# Designing a minibinder against Kelch-like protein 7

The target is Kelch-like protein 7 from Nippostrongylus brasiliensis, identified by orthology to a human protein. The sequence may represent a single domain.

Target sequence: MQRHRWCLGVTALNGIIYAVGGLDSTQRNCVAEMLDPRQGEWISLQSMMNRRYCFGLAAVNGLLYAAGGYDGSHILNSVEVYDPRACRWTTAQPMPKERWQAEAAVFRDQIVVVGGCDENEIDLPSAEMLTDNGWTFLPEMSVPRRFLGVVGVGGSLFAFGGRNGEGDLSSIEYLDFDTKQWEMSQACPYATKECLLRNHTLAMSPSLWNHQLEDPSCCSYSSISMRGQPV

The site is built from target loops. They present aromatic side chains (W6, Y53, Y70, W100), aliphatic ones (L23, I75) and charges of both signs (R51, R146, R163, E119, E121).

The starting minibinder has 89 residues: MNFLEFETAEERVKAAYAFAKRVHRERNGTDDPENVSVDALADALVEIYRNSGKNESEAMRVMFQLGEKYGLSFEQMTRLRSDFLDRIA

The predicted pose of the binder on its target:
């Protein structure tokens, strides 16, 4: 990454790492870059149509979805899709709910966006998934969470950590597709990290790891965001 | 300083930054516009938090507005967030 950006989106798609949006000292909140690990260089892509930071980024069905975030004035519900084959961002259906400090993941081959905070400064327990019929709300989490981690593994959607009006959260909960209920988990905090490493999926939000870890060598996902820093 | 005295979020953001610059100048004896006291910015955010009825989301919104308006570095933003959260814990 050519510059270290705060609250950016990072994901992998077909062996390529994408770093999108975020805030840096140059205020380039719409920048998109890719890294082919075989070549070791960050390459600039077409910028997003909207400035975004603290938004959800996920790769699904060969496309990158950038959902919600903050543009410096408003909390967004807009969604953009990058097609690597066309080298172009296009507008997708907006979410019904404005969200920032939310997280995106893939759940049952669809993008989901979970938690965050809305324009009224309310921490959100809600989650939504983009289906063929548009965005639909999933069951609410047991607690509202912003700056959370989210991952889809084995038919379940995990949400963990984050923060709300009561402070830092250490809890983990998951939504099982079959039961359609969120359940607190005390059995899988370590397995969540292994699943993230195994799937090469969306890196955890830098804000989640900044909150709990200050040593970059202890967090593989913050090392991705640190590779582009000049020495 | 009472940041609720200001009518708009933009005015509060400017006031918080000006406060931090004064603190930096007083502590270091220099008026370098590129150097801002992250410590003083964190104190300003705590005051906004307390005066807004302990609205953390409002204080965090101001933090991001500071970062965008004044081009705070990644290290400054990370320290600012950490210091703010520690102080309201």
């Amino acid at each position: 990454m050519q510059r270290h950006r705060w609250c950016l989106g990072v994901t992998a798609l077909n062996g390529i790492i994408y770093a999108v949006g975020g805030l840096d000292s140059t205020q380039r909140n719409c920048v998109a870059e890719m890294l082919d690990p075989r070549q070791g260089e960050w390459i600039s892509l077409q910028s997003m149509m909207n400035r975004r930071y603290c938004f959800g980024l996920a790769a699904v069905n060969g496309l990158l979805y950038a959902a919600g975030g903050y543009d410096g004035s408003h909390i967004l519900n807009s969604v953009e899709v990058y097609d690597p084959r066309a080298c172009r961002w296009t507008t997708a259906q907006p979410m019904p709910k404005e969200r920032w400090q939310a997280e995106a993941a893939v759940f049952r081959d669809q993008i989901v966006v979970v938690g965050g905070c809305d324009e009224n400064e309310i921490d959100l327990p809600s989650a939504e998934m983009l289906t063929d019929n548009g965005w639909t709300f999933l069951p609410e989490m047991s607690v509202p969470r912003r700056f959370l981690g989210v991952v889809g593994v084995g038919g379940s959607l995990f949400a963990f950590g984050g923060r709300n009006g009561e402070g830092d959260l250490s809890s983990i909960e998951y939504l099982d597709f079959d039961t359609k209920q969120w359940e607190m988990s005390q059995a899988c905090p370590y397995a969540t990290k292994e699943c993230l490493l195994r799937n090469h999926t969306l890196a955890m939000s830098p804000s989640l790891w900044n909150h709990q870890l200050e040593d970059p060598s202890c967090c593989s996902y913050s090392s991705i965001s640190m590779r582009g820093q000049p020495v | 300083m009472n940041f609720l005295e200001f009518e708009t979020a933009e005015e509060r953001v400017k006031a918080a930054y000006a406060f931090a610059k004064r603190v930096h100048r007083e502590r270091n004896g220099t008026d370098d516009p590129e150097n801002v006291s992250v410590d003083a910015l964190a104190d300003a955010l705590v005051e906004i938090y307390r005066n807004s009825g302990k609205n953390e989301s409002e204080a965090m919104r101001v933090m991001f507005q500071l970062g965008e308006k004044y081009g705070l570095s990644f290290e400054q933003m990370t320290r600012l967030r950490s210091d703010f959260l520690d102080r309201i814990a």

All structures and binding effects described here are computed predictions; none come from measurements. Each trial makes one or more substitutions in the baseline, the best design so far, and is judged against it. The starting design cannot be placed reliably on the target, so its contacts are unknown.

## 1. L85R

Problem: Should L85R, in helix 4 of the binder, be avoided?

Solution: Not necessarily; it is predicted to be neutral. A hydrophobic leucine becomes a long, positively charged arginine, yet neither version settles into a trustworthy position on the target. The baseline stays as it is.

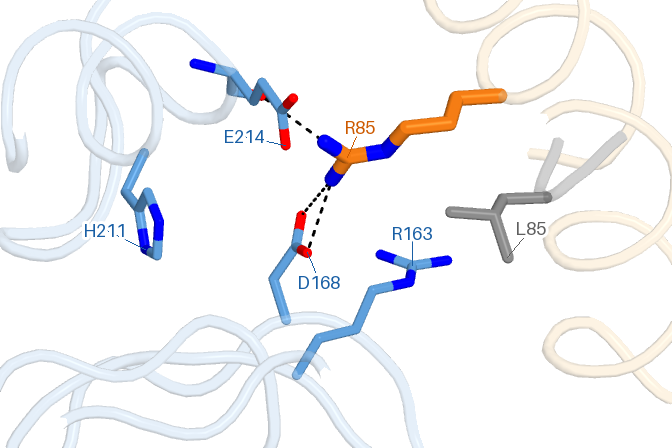
Close-up of L85R, with the old side chain in gray, the new one in orange, and target residues R163, D168, H211 and E214 in blue. Only one of the repeated predictions is pictured each time, with dashes for its possible hydrogen bonds; a bond that most other predictions lack is treated as absent in the text.

## 2. E68Y

Problem: Does E68Y, in binder helix 3, reduce binding to the target?

Solution: Yes, predicted binding falls. The substitution removes a negative charge and adds a bulky aromatic ring. Either change could be responsible, and there are no dependable contacts to decide between them. The binder keeps E68.

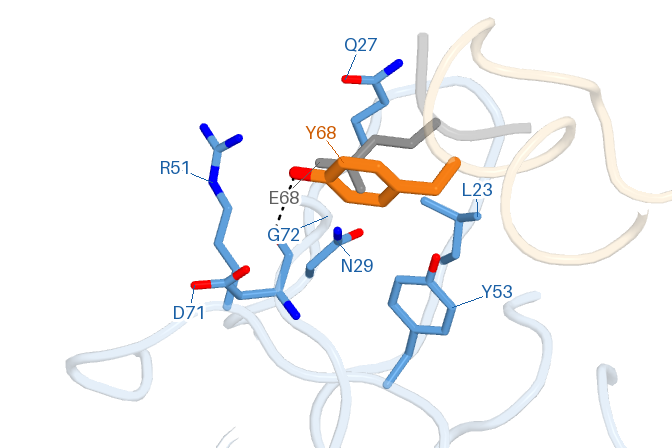
E68Y is shown with target residues including Q27, R51 and Y53.

## 3. E56S, F64A and L72A

Problem: What is the expected outcome of combining E56S and F64A, in helix 3, with L72A in the following loop?

Solution: Binding is likely impaired relative to the baseline. All three side chains shrink, giving up a charge and considerable hydrophobic surface. That could cost interface contacts or packing within the binder, but the modelled complex is uncertain and no substitution can be singled out. None is kept.

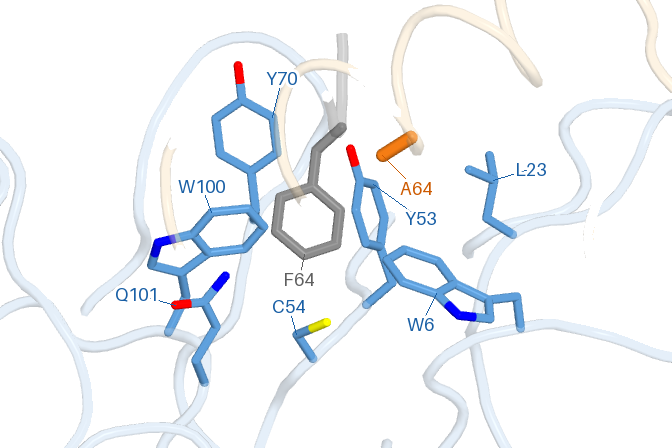
F64A is shown with target residues including W6, Y53, Y70 and W100.

## 4. E68H

Problem: Should E68H, in helix 3, be avoided?

Solution: Not necessarily; computed binding is about the same. Histidine also removes the negative charge, so charge loss alone seems unlikely to explain the tyrosine result. The smaller ring may be easier to accommodate, though the binder's placement remains unresolved. The baseline is unchanged.

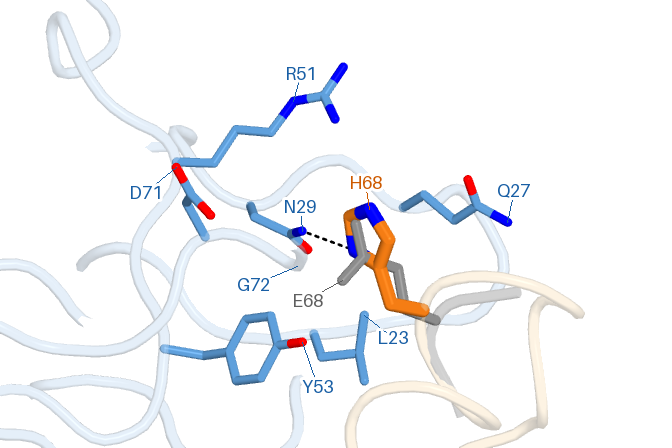
E68H is shown with target residues including Q27, N29, R51 and Y53.

## 5. F64M, E68W and F74Y

Problem: Do F64M and E68W in helix 3, together with F74Y in helix 4, reduce binding?

Solution: Yes, the combination is predicted to reduce it. Tryptophan puts another large aromatic group at binder position 68, which echoes E68Y. With simultaneous changes and no credible binding geometry, however, the loss cannot be assigned to it. The set is dropped.

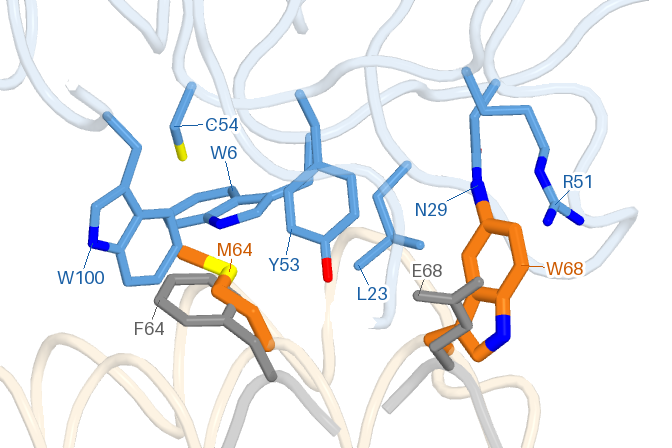
E68W and F64M are shown with target residues including W6, R51, Y53 and W100.

## 6. R61L, G67A and E68T

Problem: How are R61L, G67A and E68T, all in helix 3, expected to compare with the baseline?

Solution: Binding is likely comparable. The helix loses a positive and a negative charge, and a glycine becomes the more helix-friendly alanine. The effects may be small or may cancel, and no reliable interface is available to tell. The starting design remains the baseline.

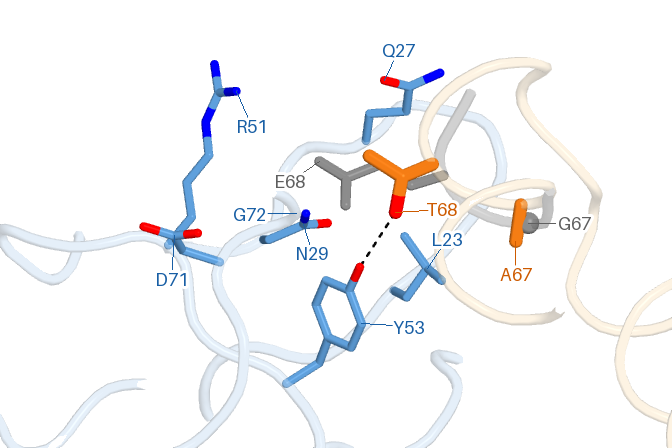
E68T and G67A are shown with target residues including L23, Q27, R51 and Y53.

## 7. F64H

Problem: Should F64H, in helix 3, be avoided?

Solution: Yes, modelled binding drops. Histidine keeps a flat ring but is much more polar than phenylalanine. This suggests that binder position 64 prefers a hydrophobic side chain, although neither design docks convincingly. The substitution is discarded.

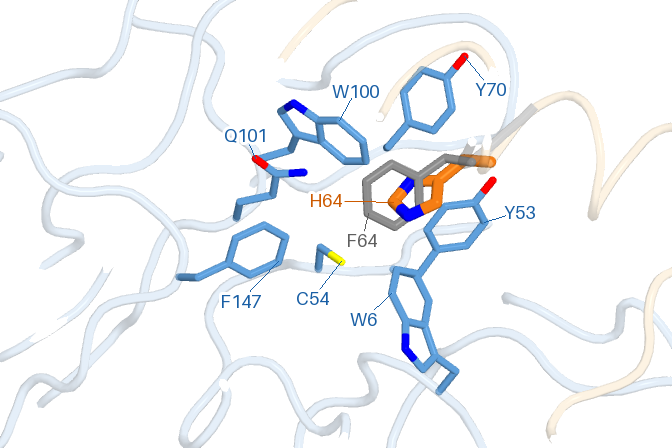
F64H is shown with target residues including W6, Y53, Y70 and W100.

## 8. L85F

Problem: Does L85F, in helix 4, reduce binding to the target?

Solution: No, predicted binding holds. The complex is still poorly defined. Leucine, arginine and phenylalanine all fare alike here, which suggests that binder position 85 has little influence in this background. The baseline keeps L85.

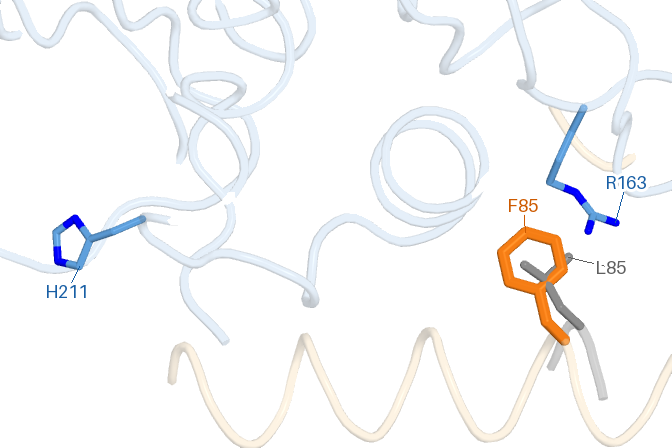
L85F is shown with target residues R163 and H211.

## 9. E58D

Problem: What binding outcome is expected from E58D, in helix 3?

Solution: It is likely comparable to the baseline. Aspartate shortens the side chain by one carbon and preserves its negative charge. This conservative change leaves the binder's position as uncertain as before, and it is not carried forward.

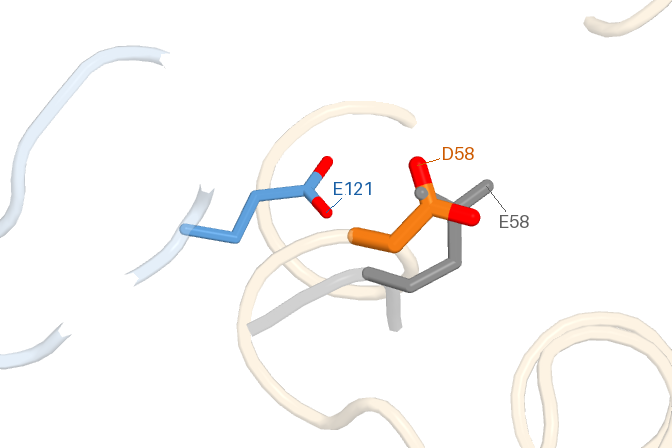
E58D is shown with target residue E121.

## 10. F64I

Problem: Should F64I, in helix 3, be avoided?

Solution: No, it boosts predicted binding by a large margin. With phenylalanine the binder has no dependable placement. With isoleucine it adopts a defined one, in which I64 nestles against target W6, Y53, Y70 and W100.

Isoleucine is hydrophobic, compact and branched close to the backbone. It plausibly fits among these aromatic side chains where a rigid phenylalanine or histidine ring does not. Alanine may be too small, though trial 3 does not isolate that effect. The F64I design becomes the baseline.

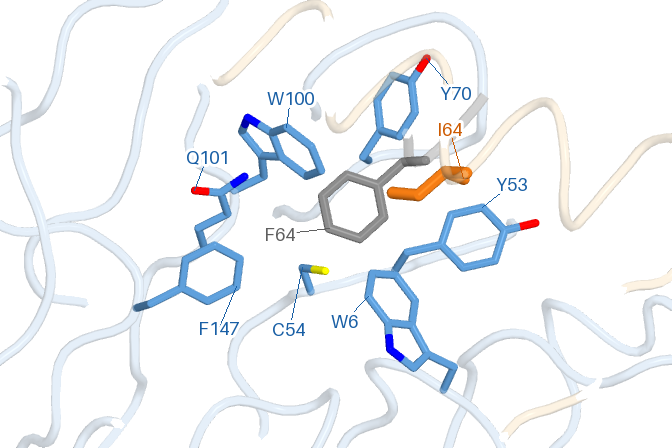
F64I is shown with target residues including W6, Y53, Y70 and W100.

## 11. Q65N

Problem: Does Q65N, in helix 3, reduce binding to the target?

Solution: No, it increases computed binding. Binder Q65 hydrogen bonds to target Y70 and to the backbone of target G72. N65 keeps the bond to Y70 and also rests against that residue, while the G72 bond is absent from this model. The shorter amide may allow a snugger fit beside Y70. Q65N joins F64I in the baseline.

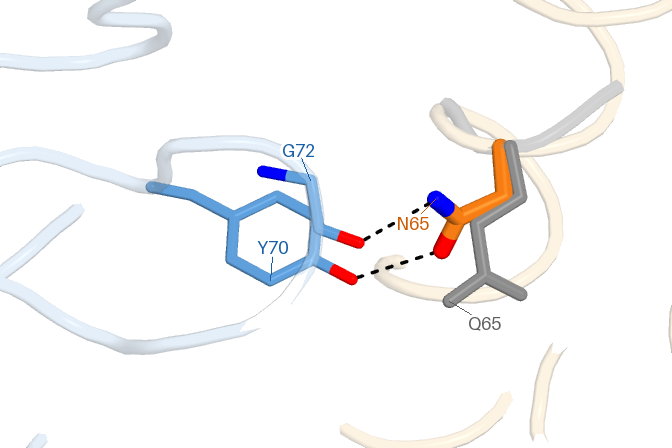
Q65N is shown with target residues Y70 and G72.

## 12. M77V

Problem: How is M77V, in helix 4, expected to compare with the baseline?

Solution: Binding is likely impaired. Both methionine and valine touch target W6 and L23, but elsewhere binder E68 loses its packing against target Y53. Valine is shorter and less favorable in a helix, so the binder may shift to maintain its local contacts at a cost nearby. M77 stays.

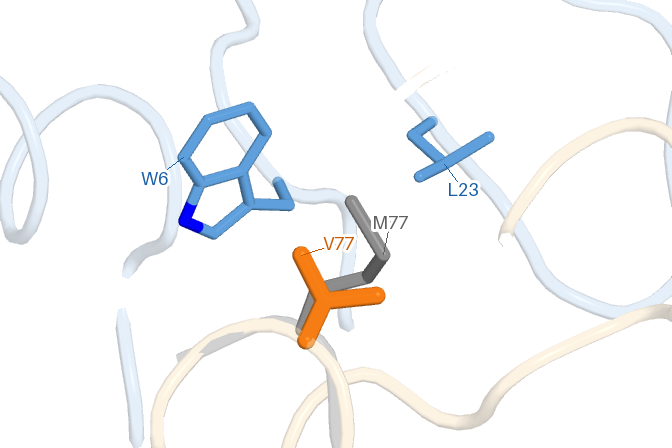
M77V is shown with target residues W6 and L23.

## 13. I64M

Problem: Should I64M, in helix 3, be avoided?

Solution: Yes, binding is predicted to drop. Methionine retains contact with target W6, Y53, Y70 and W100 and also reaches L23. Binder T78 gains a hydrogen bond to target W6, while binder R61 loses its packing against target I75.

Additional contacts therefore do not guarantee a better design. The longer, more flexible methionine may be costlier to hold in place, or may nudge helix 3 from its preferred position. The baseline keeps I64.

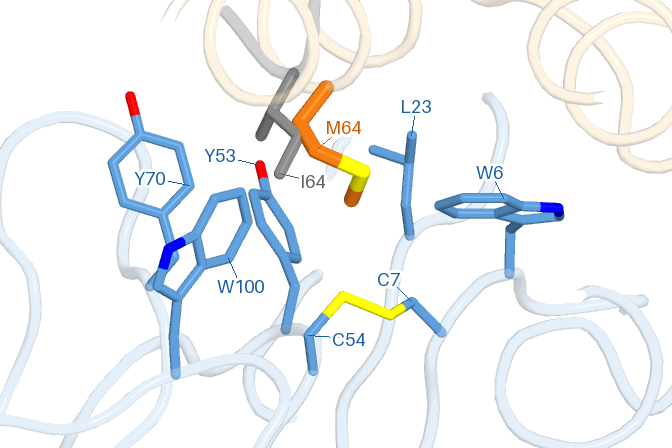
I64M is shown with target residues including W6, L23, Y53, Y70 and W100.

## 14. N55T

Problem: Does N55T, in the loop before helix 3, reduce binding?

Solution: No, modelled binding holds. Threonine, like asparagine, hydrogen bonds to target E121 and lies against it. Binder E58 gains packing with E121, while binder M63 loses contact with target W6. The two small polar residues seem to do the same job, and the baseline is unchanged.

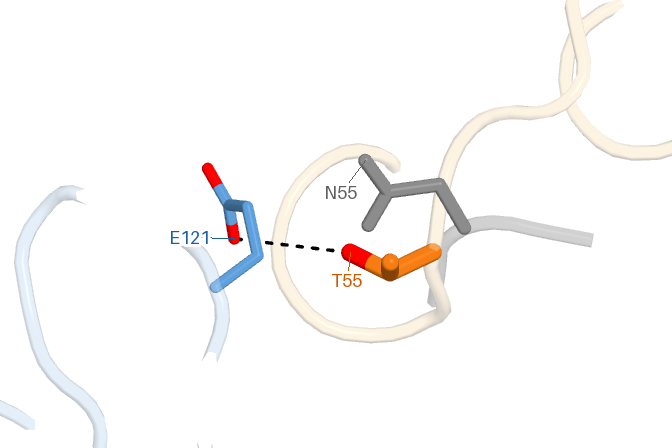
N55T is shown with target residue E121.

## 15. N55K, E58L and F74Y

Problem: What outcome is expected from N55K in the loop, E58L in helix 3 and F74Y in helix 4 together?

Solution: Predicted binding is improved relative to the baseline. Beforehand, binder E58 holds its negative charge close to that of target E121. L58 instead packs against E121 and makes a backbone hydrogen bond to it. Binder K55 still touches E121 but lacks asparagine's hydrogen bond. Binder Y74 lies against target H4, R5 and W6, as phenylalanine does, and binder S57 gains contact with target C117.

Relief of charge repulsion is a plausible explanation, perhaps helped by the positive lysine. It is also compatible with the neutral result of E58D, which keeps the charge. No trial isolates any of these three substitutions, so they share the credit and are all carried forward.

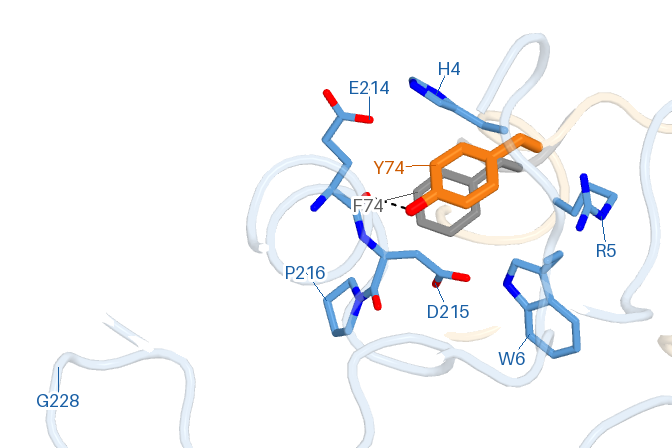
F74Y is shown with target residues including H4, R5 and W6.

## The resulting design and what the target wants

The best design overall carries N55K, E58L, F64I, Q65N and F74Y. It is predicted to bind far better than the start, with a confidently modelled interface.

Final sequence: MNFLEFETAEERVKAAYAFAKRVHRERNGTDDPENVSVDALADALVEIYRNSGKKESLAMRVMINLGEKYGLSYEQMTRLRSDFLDRIA

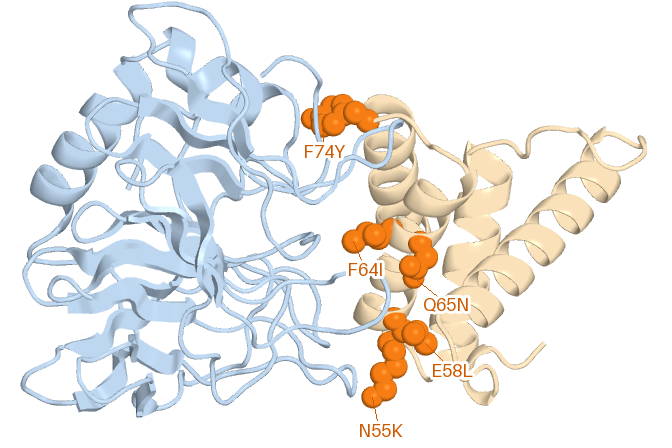
The whole final complex, with the target in pale blue, the binder in pale orange and side chains that differ from the start as orange spheres.

The predictions favor an interface carried mainly by binder helix 3, with a compact, branched hydrophobic residue at position 64 among target W6, Y53, Y70 and W100. Binder M60 and M63 extend that packing. A short amide suits position 65, where it engages target Y70 and, in the final model, the G72 backbone too. From helix 4, Y74, M77 and R81 gather around target W6.

Around this core, the models favor complementary charges. Binder E56 forms salt bridges with target R146 and R163, binder R61 with target E119 and E121, and binder E68 with target R51. Binder S57 hydrogen bonds to target W100 and E121. These roles come from the modelled structure, and their individual contributions are not established.

The predictions argue against phenylalanine, histidine or methionine at binder position 64, valine at 77 and tyrosine at 68. More tentatively, they favor an uncharged side chain at 58, keeping acidic groups away from target E121.